# Mutating a nanobody against an acetyltransferase

The target is an acetyltransferase: MSEADKMCAGQYYNPDDKELVKMRVAARLLSEKFNRTSALKLKKRTRILKSLLGKCGKNIYIEPTFNCDYGSNIYIGKNFFANFGLIILDAAEVRIGDNCFIAPQVGIYTATHPIDEQERIQRICYAKPIYIGDSCWIGGHVTINPGVTLGNNVVVASGAVVTKSFGDNVIIAGNPAKIIRHIEPANSVSPAK

The starting nanobody, numbered sequentially along its chain, is: QVQLVESGGGSVQAGGSLRLSCAASGNLRNIIVAGWFRQAPGKEREGVAALLTFDGSAYYADSVKGRFTVSLDNAKNTVYLQMNSLKPEDTALYYCAASESISLYRRLDEEKVNYWGQGTQVTVSA

This is the structural model for those sequences.
Amino acid sequence: MSEADKMCAGQYYNPDDKELVKMRVAARLLSEKFNRTSALKLKKRTRILKSLLGKCGKNIYIEPTFNCDYGSNIYIGKNFFANFGLIILDAAEVRIGDNCFIAPQVGIYTATHPIDEQERIQRICYAKPIYIGDSCWIGGHVTINPGVTLGNNVVVASGAVVTKSFGDNVIIAGNPAKIIRHIEPANSVSPAK
Amino acid sequence: QVQLVESGGGSVQAGGSLRLSCAASGNLRNIIVAGWFRQAPGKEREGVAALLTFDGSAYYADSVKGRFTVSLDNAKNTVYLQMNSLKPEDTALYYCAASESISLYRRLDEEKVNYWGQGTQVTVSA
Repeated sequence: MSEADKMCAGQYYNPDDKELVKMRVAARLLSEKFNRTSALKLKKRTRILKSLLGKCGKNIYIEPTFNCDYGSNIYIGKNFFANFGLIILDAAEVRIGDNCFIAPQVGIYTATHPIDEQERIQRICYAKPIYIGDSCWIGGHVTINPGVTLGNNVVVASGAVVTKSFGDNVIIAGNPAKIIRHIEPANSVSPAK
Repeated sequence: QVQLVESGGGSVQAGGSLRLSCAASGNLRNIIVAGWFRQAPGKEREGVAALLTFDGSAYYADSVKGRFTVSLDNAKNTVYLQMNSLKPEDTALYYCAASESISLYRRLDEEKVNYWGQGTQVTVSA
């Protein structure tokens, strides 16, 4: 298996593989161009994002700076907004639904290293996909760890570290993040807790 | 707009070689990936090879790896496909492709292609 195949399969891989390095350089050239594109050139910013991202829906907006590993493993829905400093390490897939808002300085990290020292010093990596549903609001300085799935209508309070998956209609907070409130849909009666 | 014009197709016997050319013209500033697809009679079009235009890094379908080489001449805005050790199963209509999306490079996904050439026929006889 190639290192790229190992990476996509969630297996241990070497990120210094020549093909993987070239893929990241290609993505970096695009993100650098995006990040230096004037705020007055919105069409150009959007065109660069479409070239970089694996897929995106209509009406997306990302404030510079935006950085990612590959770009091609990032799939976002329509009406996506991200504020300053979004970082997505997309060694595995990152899929984000429709109508999501990302506050400043959020990190979404699929890639990680082994805890074992000898494996780590050999530059071994692995990655787990991250999925975020529709209508999520991710607060500032939030970290989302490898392998996390968030449902629909999840609010992540600023500064949270999301280490596990959560279902629909919750507010999560803290490090590690935990549910602090359930969100009631507009036309429903609150269930007893 | 971008126009792609292929040339160099023809007939050869198995084991032979051919070199395809694809001359690109128009507004090329947003082209990130260039490559080749092929369609054999009665089959769906499939990716053959692609390269990143910034440094010429190449990716190949397994069926052609080691036999075909894709390359770019930036001065002539021309993409080449050198086909060696040709087999009868390489018989197809070959298309030049260009993309503004880096996703084409590794996936050879024709839905990511923005511009197609007209195609050039390659026929490999036993």

Every structure and binding outcome here is a computational prediction, not a laboratory measurement.

## The CDR3 arginines and the CDR2 hydrophobic pair

Trial 1 makes R106K and R107L in CDR3. Binder R106 forms salt bridges with target D5 and E19, while R107 hydrogen-bonds to target N73, Y75 and the S72 backbone. Carrying both mutations, the binder is predicted to bind far more weakly than the starting design, which remains the current lead. No reliable pose emerges. Leucine cannot make arginine's side-chain hydrogen bonds, and lysine may bridge two acids less well, but either could be responsible.

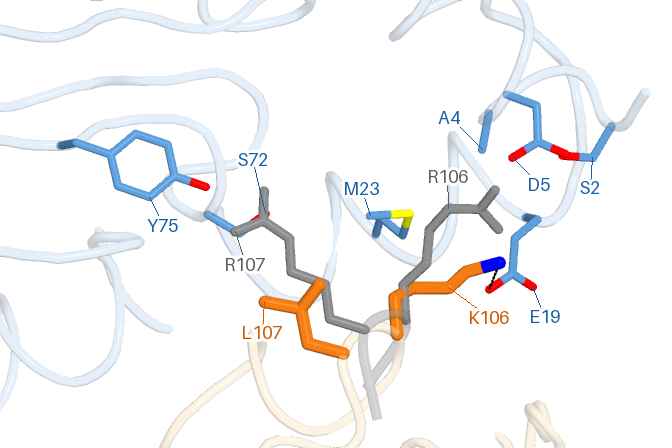
R106K and R107L near target D5, E19, S72 and Y75, with old side chains gray, new ones orange and target residues blue. Dashes in these pictures mark polar contacts in a single prediction; a bond that most other predictions lack is treated as absent in the text.

Trial 2 makes L52V and F54Y in CDR2, where L52 rests on target A26 and F54 covers the helical V25, A26 and L29. In summary, the pair is a large predicted setback. The binder has no dependable placement. Valine may be too short, or tyrosine's hydroxyl unwelcome on this nonpolar patch.

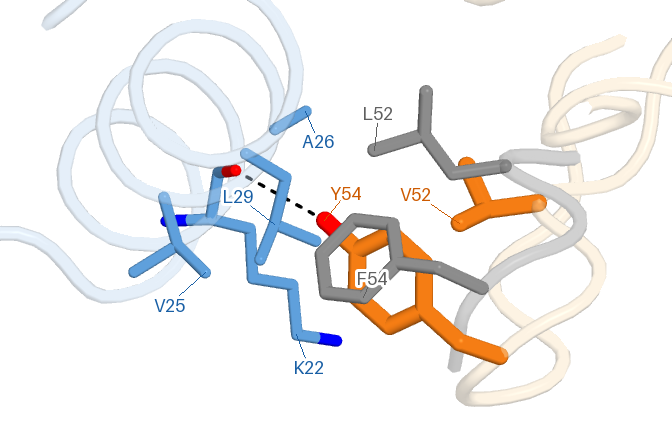
L52V and F54Y beside target K22, V25, A26 and L29.

Trial 3 makes A58P at a CDR2 position without lasting target contact. The variant's modelled affinity appears higher than the current lead's, so A58P is carried forward. Proline makes no steady contact either; it may stiffen the backbone in a useful shape.

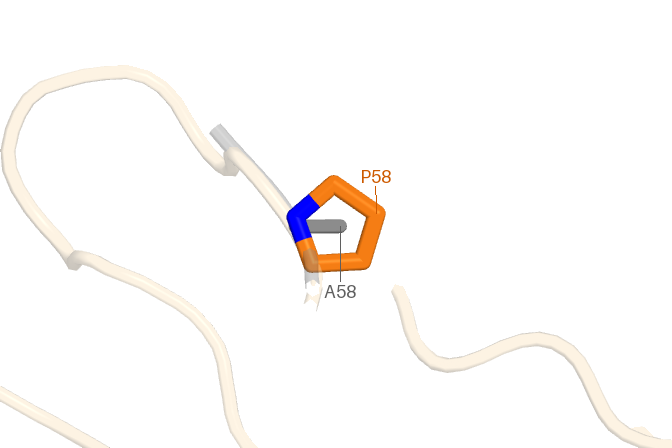
A58P, with no target residue close enough to be drawn.

## Polar positions in CDR3 and the CDR2 face

Trial 4 makes E100L in CDR3, where E100 has a backbone hydrogen bond with target S51. Predicted affinity turns out lower. That bond survives, but binder I32 loses contact with target L30. With target R47 nearby, an acid probably suits this position better than a hydrocarbon.

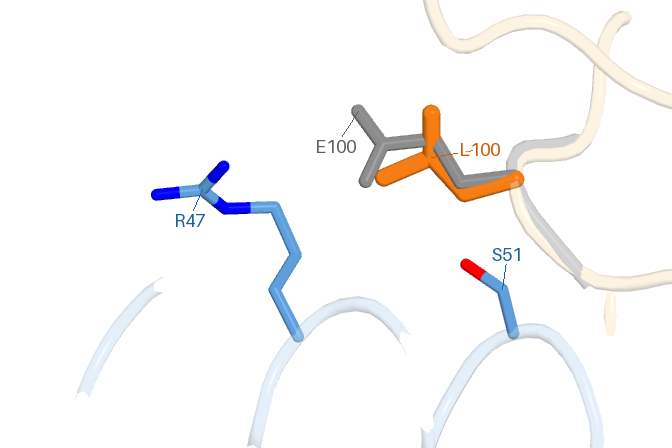
E100L near target R47 and S51.

Trial 5 combines S103N with R107L. Binder S103 only grazes target L53, G54 and S72, whereas R107 bonds to target S72, N73 and Y75. The pair is worth a look because it severely impairs predicted binding. The pose is too uncertain to interpret. Both variants containing R107L fare badly, which casts suspicion on that mutation without isolating it.

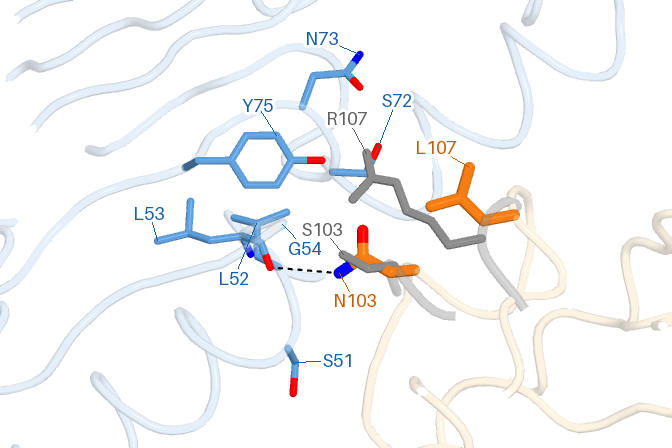
S103N and R107L with target G54, S72, N73 and Y75.

Trial 6 makes S57G in CDR2 and S101A in CDR3. Binder S57 touches and hydrogen-bonds to target K22, while S101 brushes target K50, S51 and L53. As far as predicted binding goes, the pair is highly detrimental. G57 loses hold of K22, and A101 still skims K50 and S51. Lost contact and glycine's flexibility are plausible causes, though removing the S101 hydroxyl may also matter.

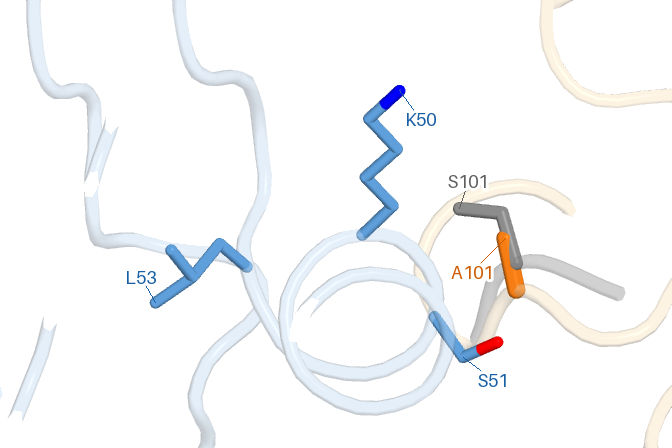
S101A beside target K50, S51 and L53.

Trial 7 makes F54D and S57R, replacing the ring on target V25, A26 and L29 and the serine on target K22. With these mutations, the modelled interaction is far weaker than the current lead's. No convincing pose is found. Both changes look unfavorable: aspartate brings charge to a hydrophobic patch, and arginine brings positive charge toward a lysine.

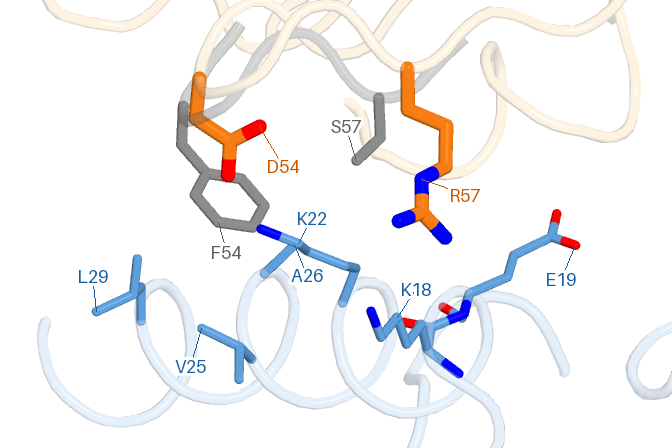
F54D and S57R near target K22, V25, A26 and L29.

Trial 8 makes S103K and R106K. Binder S103 lies lightly against the target, while R106 contacts target A4 and M23 and pairs with D5 and E19. The prediction amounts to a major setback. The bound arrangement is uncertain. Charge alone may not suffice at position 106, but a long lysine at 103 could also be disruptive.

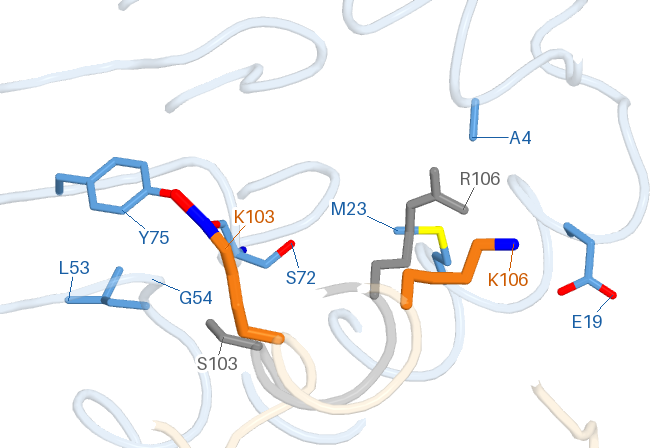
S103K and R106K with target A4, E19, M23, G54 and S72.

## CDR1 and the base of CDR3

Trial 9 makes R29S in CDR1 and K112R in CDR3. Binder R29 has no stable partner, and K112 hydrogen-bonds to the backbone of target G54. Computed affinity appears higher, and this variant becomes the current lead. R112 keeps the bond, while S29 has no steady contact. Elsewhere, binder E100 gains a salt bridge with target R47, binder N30 settles against that same arginine, and binder L52 reaches target K22. The loops may have shifted subtly, though neither mutation can be credited alone.

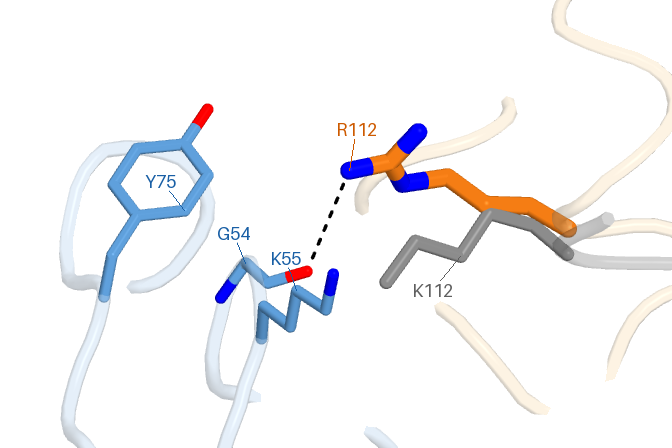
K112R near target G54, K55 and Y75.

## Side chains facing the target helix

Trial 10 makes F54L in CDR2 and Y105F in CDR3. Binder F54 spans target V25, A26 and L29, and Y105 leans on target M23. Affinity following these mutations is predicted to be much lower. F105 still meets M23, but L54 misses V25, and binder E100 loses its salt bridge. Leucine probably covers too little of the helix, although the missing tyrosine hydroxyl could contribute.

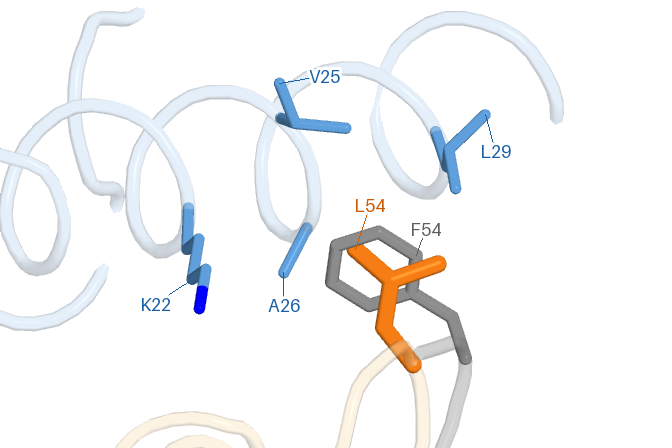
F54L beside target K22, V25, A26 and L29.

Trial 11 makes L52F in CDR2 and E110P in CDR3. Binder L52 touches target K22 and A26, while E110 has no persistent contact. The pair deserves attention because it improves predicted binding, and both mutations join the current lead. F52 adds target M23 to its contacts, although binder S57 loses its hydrogen bond to K22. The larger ring likely fills space along the helix; P110, still without a steady partner, might help by restraining its loop.

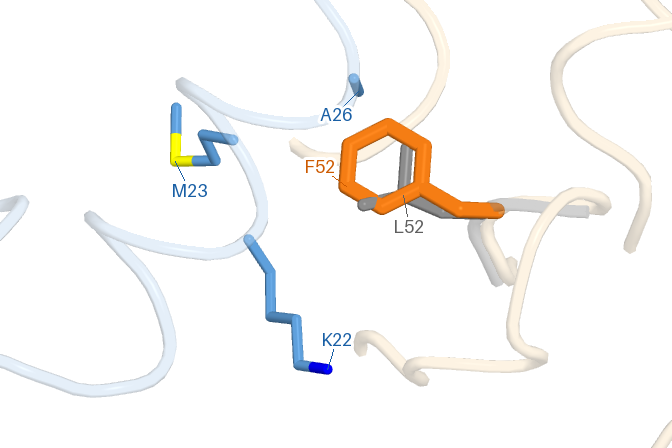
L52F with target K22, M23 and A26.

Trial 12 makes F52V alone, replacing the ring that lies across target K22, M23 and A26. For binding, the mutation is predicted to be strongly detrimental. The binder can no longer be placed reliably. A short, branched valine probably cannot span the gap to the helix, which also fits trial 2.

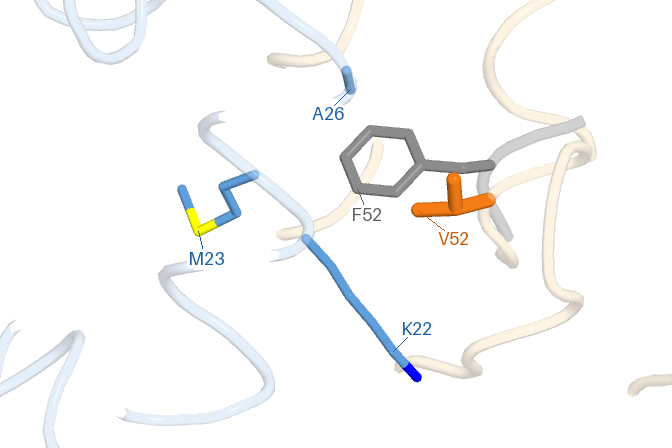
F52V near target K22, M23 and A26.

Trial 13 makes S29A and F52Y. Binder S29 just brushes target K33, and F52 sits on target K22, M23 and A26. Carrying both, the binder forms a predicted interaction that roughly matches that of the current lead, which stays in place. Y52 keeps the same partners, and A29 has no steady one. Binder E100 loses its salt bridge and binder I102 leaves target A26, with no evident net cost. Position 52 seems to accept either ring.

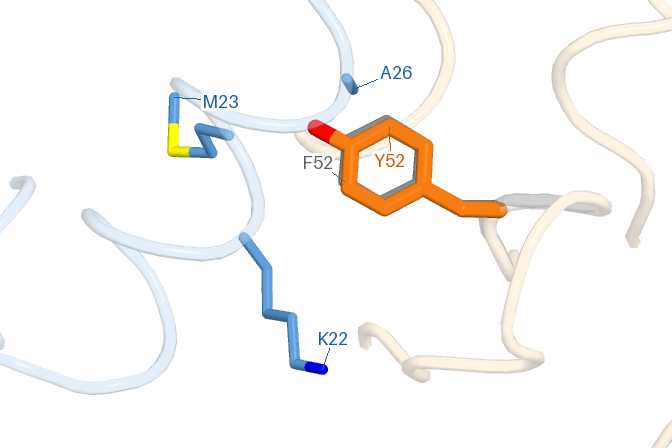
F52Y beside target K22, M23 and A26.

## The CDR3 salt bridges

Trial 14 makes R106L. Binder R106 lies against target A4, E19 and M23 and forms salt bridges with D5 and E19. In short, the mutation is a predicted setback. Leucine still touches E19 and M23 but cannot pair with the acids. Binder Y59 gains contact with target E19, while binder I102 loses target A26. Nonpolar packing apparently replaces only part of what arginine provides.

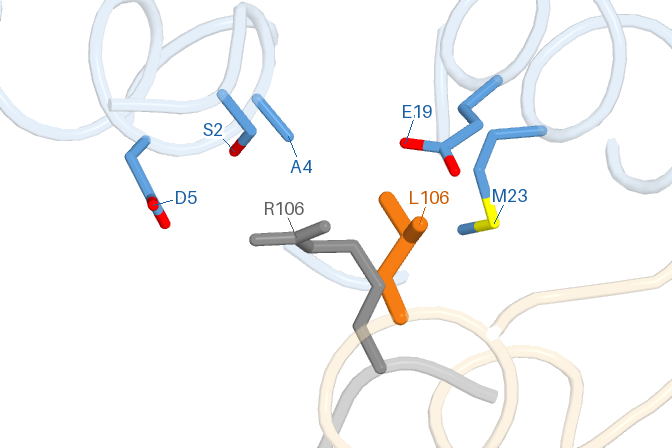
R106L with target A4, D5, E19 and M23.

Trial 15 makes E100P, where binder E100 pairs with target R47 and has a backbone hydrogen bond with target S51. The variant's expected affinity is lower than the current lead's. The backbone bond persists, but the salt bridge goes, as does the contact between binder I102 and target A26. Together with E100L, this suggests that negative charge is useful here.

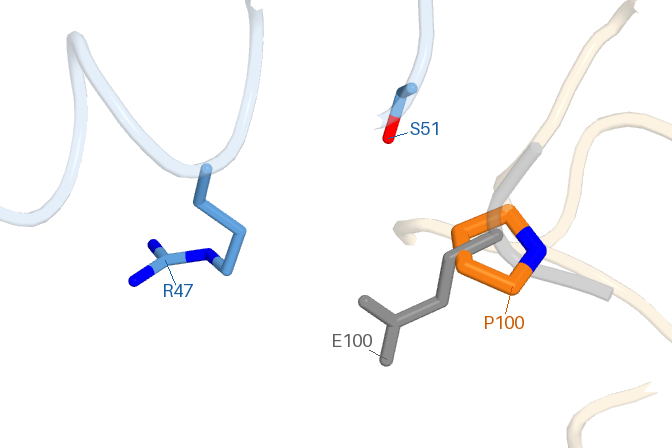
E100P near target R47 and S51.

## The whole interface

The best design comes from trial 11 and carries R29S, L52F, A58P, E110P and K112R. It is predicted to bind far better than the starting nanobody, with a confidently modelled interface.

Its sequence is: QVQLVESGGGSVQAGGSLRLSCAASGNLSNIIVAGWFRQAPGKEREGVAALFTFDGSPYYADSVKGRFTVSLDNAKNTVYLQMNSLKPEDTALYYCAASESISLYRRLDPERVNYWGQGTQVTVSA

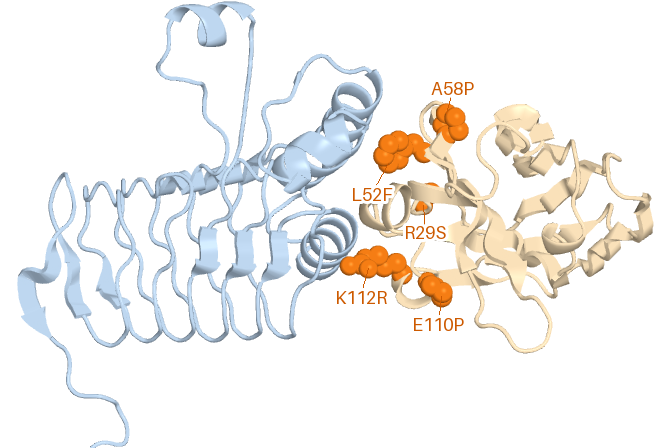
The final complex, with the target pale blue, the binder pale orange and side chains that differ from the start as orange spheres.

Against the target helix from K22 to L30, the predictions favor large hydrophobic side chains: an aromatic ring at binder position 52 and phenylalanine at 54, alongside I102 and Y105. Binder S57 and D55 meet target K22, the latter through a salt bridge.

Around this patch, they favor complementary polar groups: binder R106 for target D5 and E19, binder E100 for target R47, binder R107 for target S72, N73 and Y75, and a donor such as binder R112 for the target G54 backbone. Prolines at binder positions 58 and 110, outside the contact surface, accompany predicted gains.

The predictions argue most directly against valine at binder position 52 and against removing the charge at 100 or 106. Replacing binder F54, S57, S103 or R107, or putting lysine at 106, also looks risky, though that evidence comes only from paired mutations.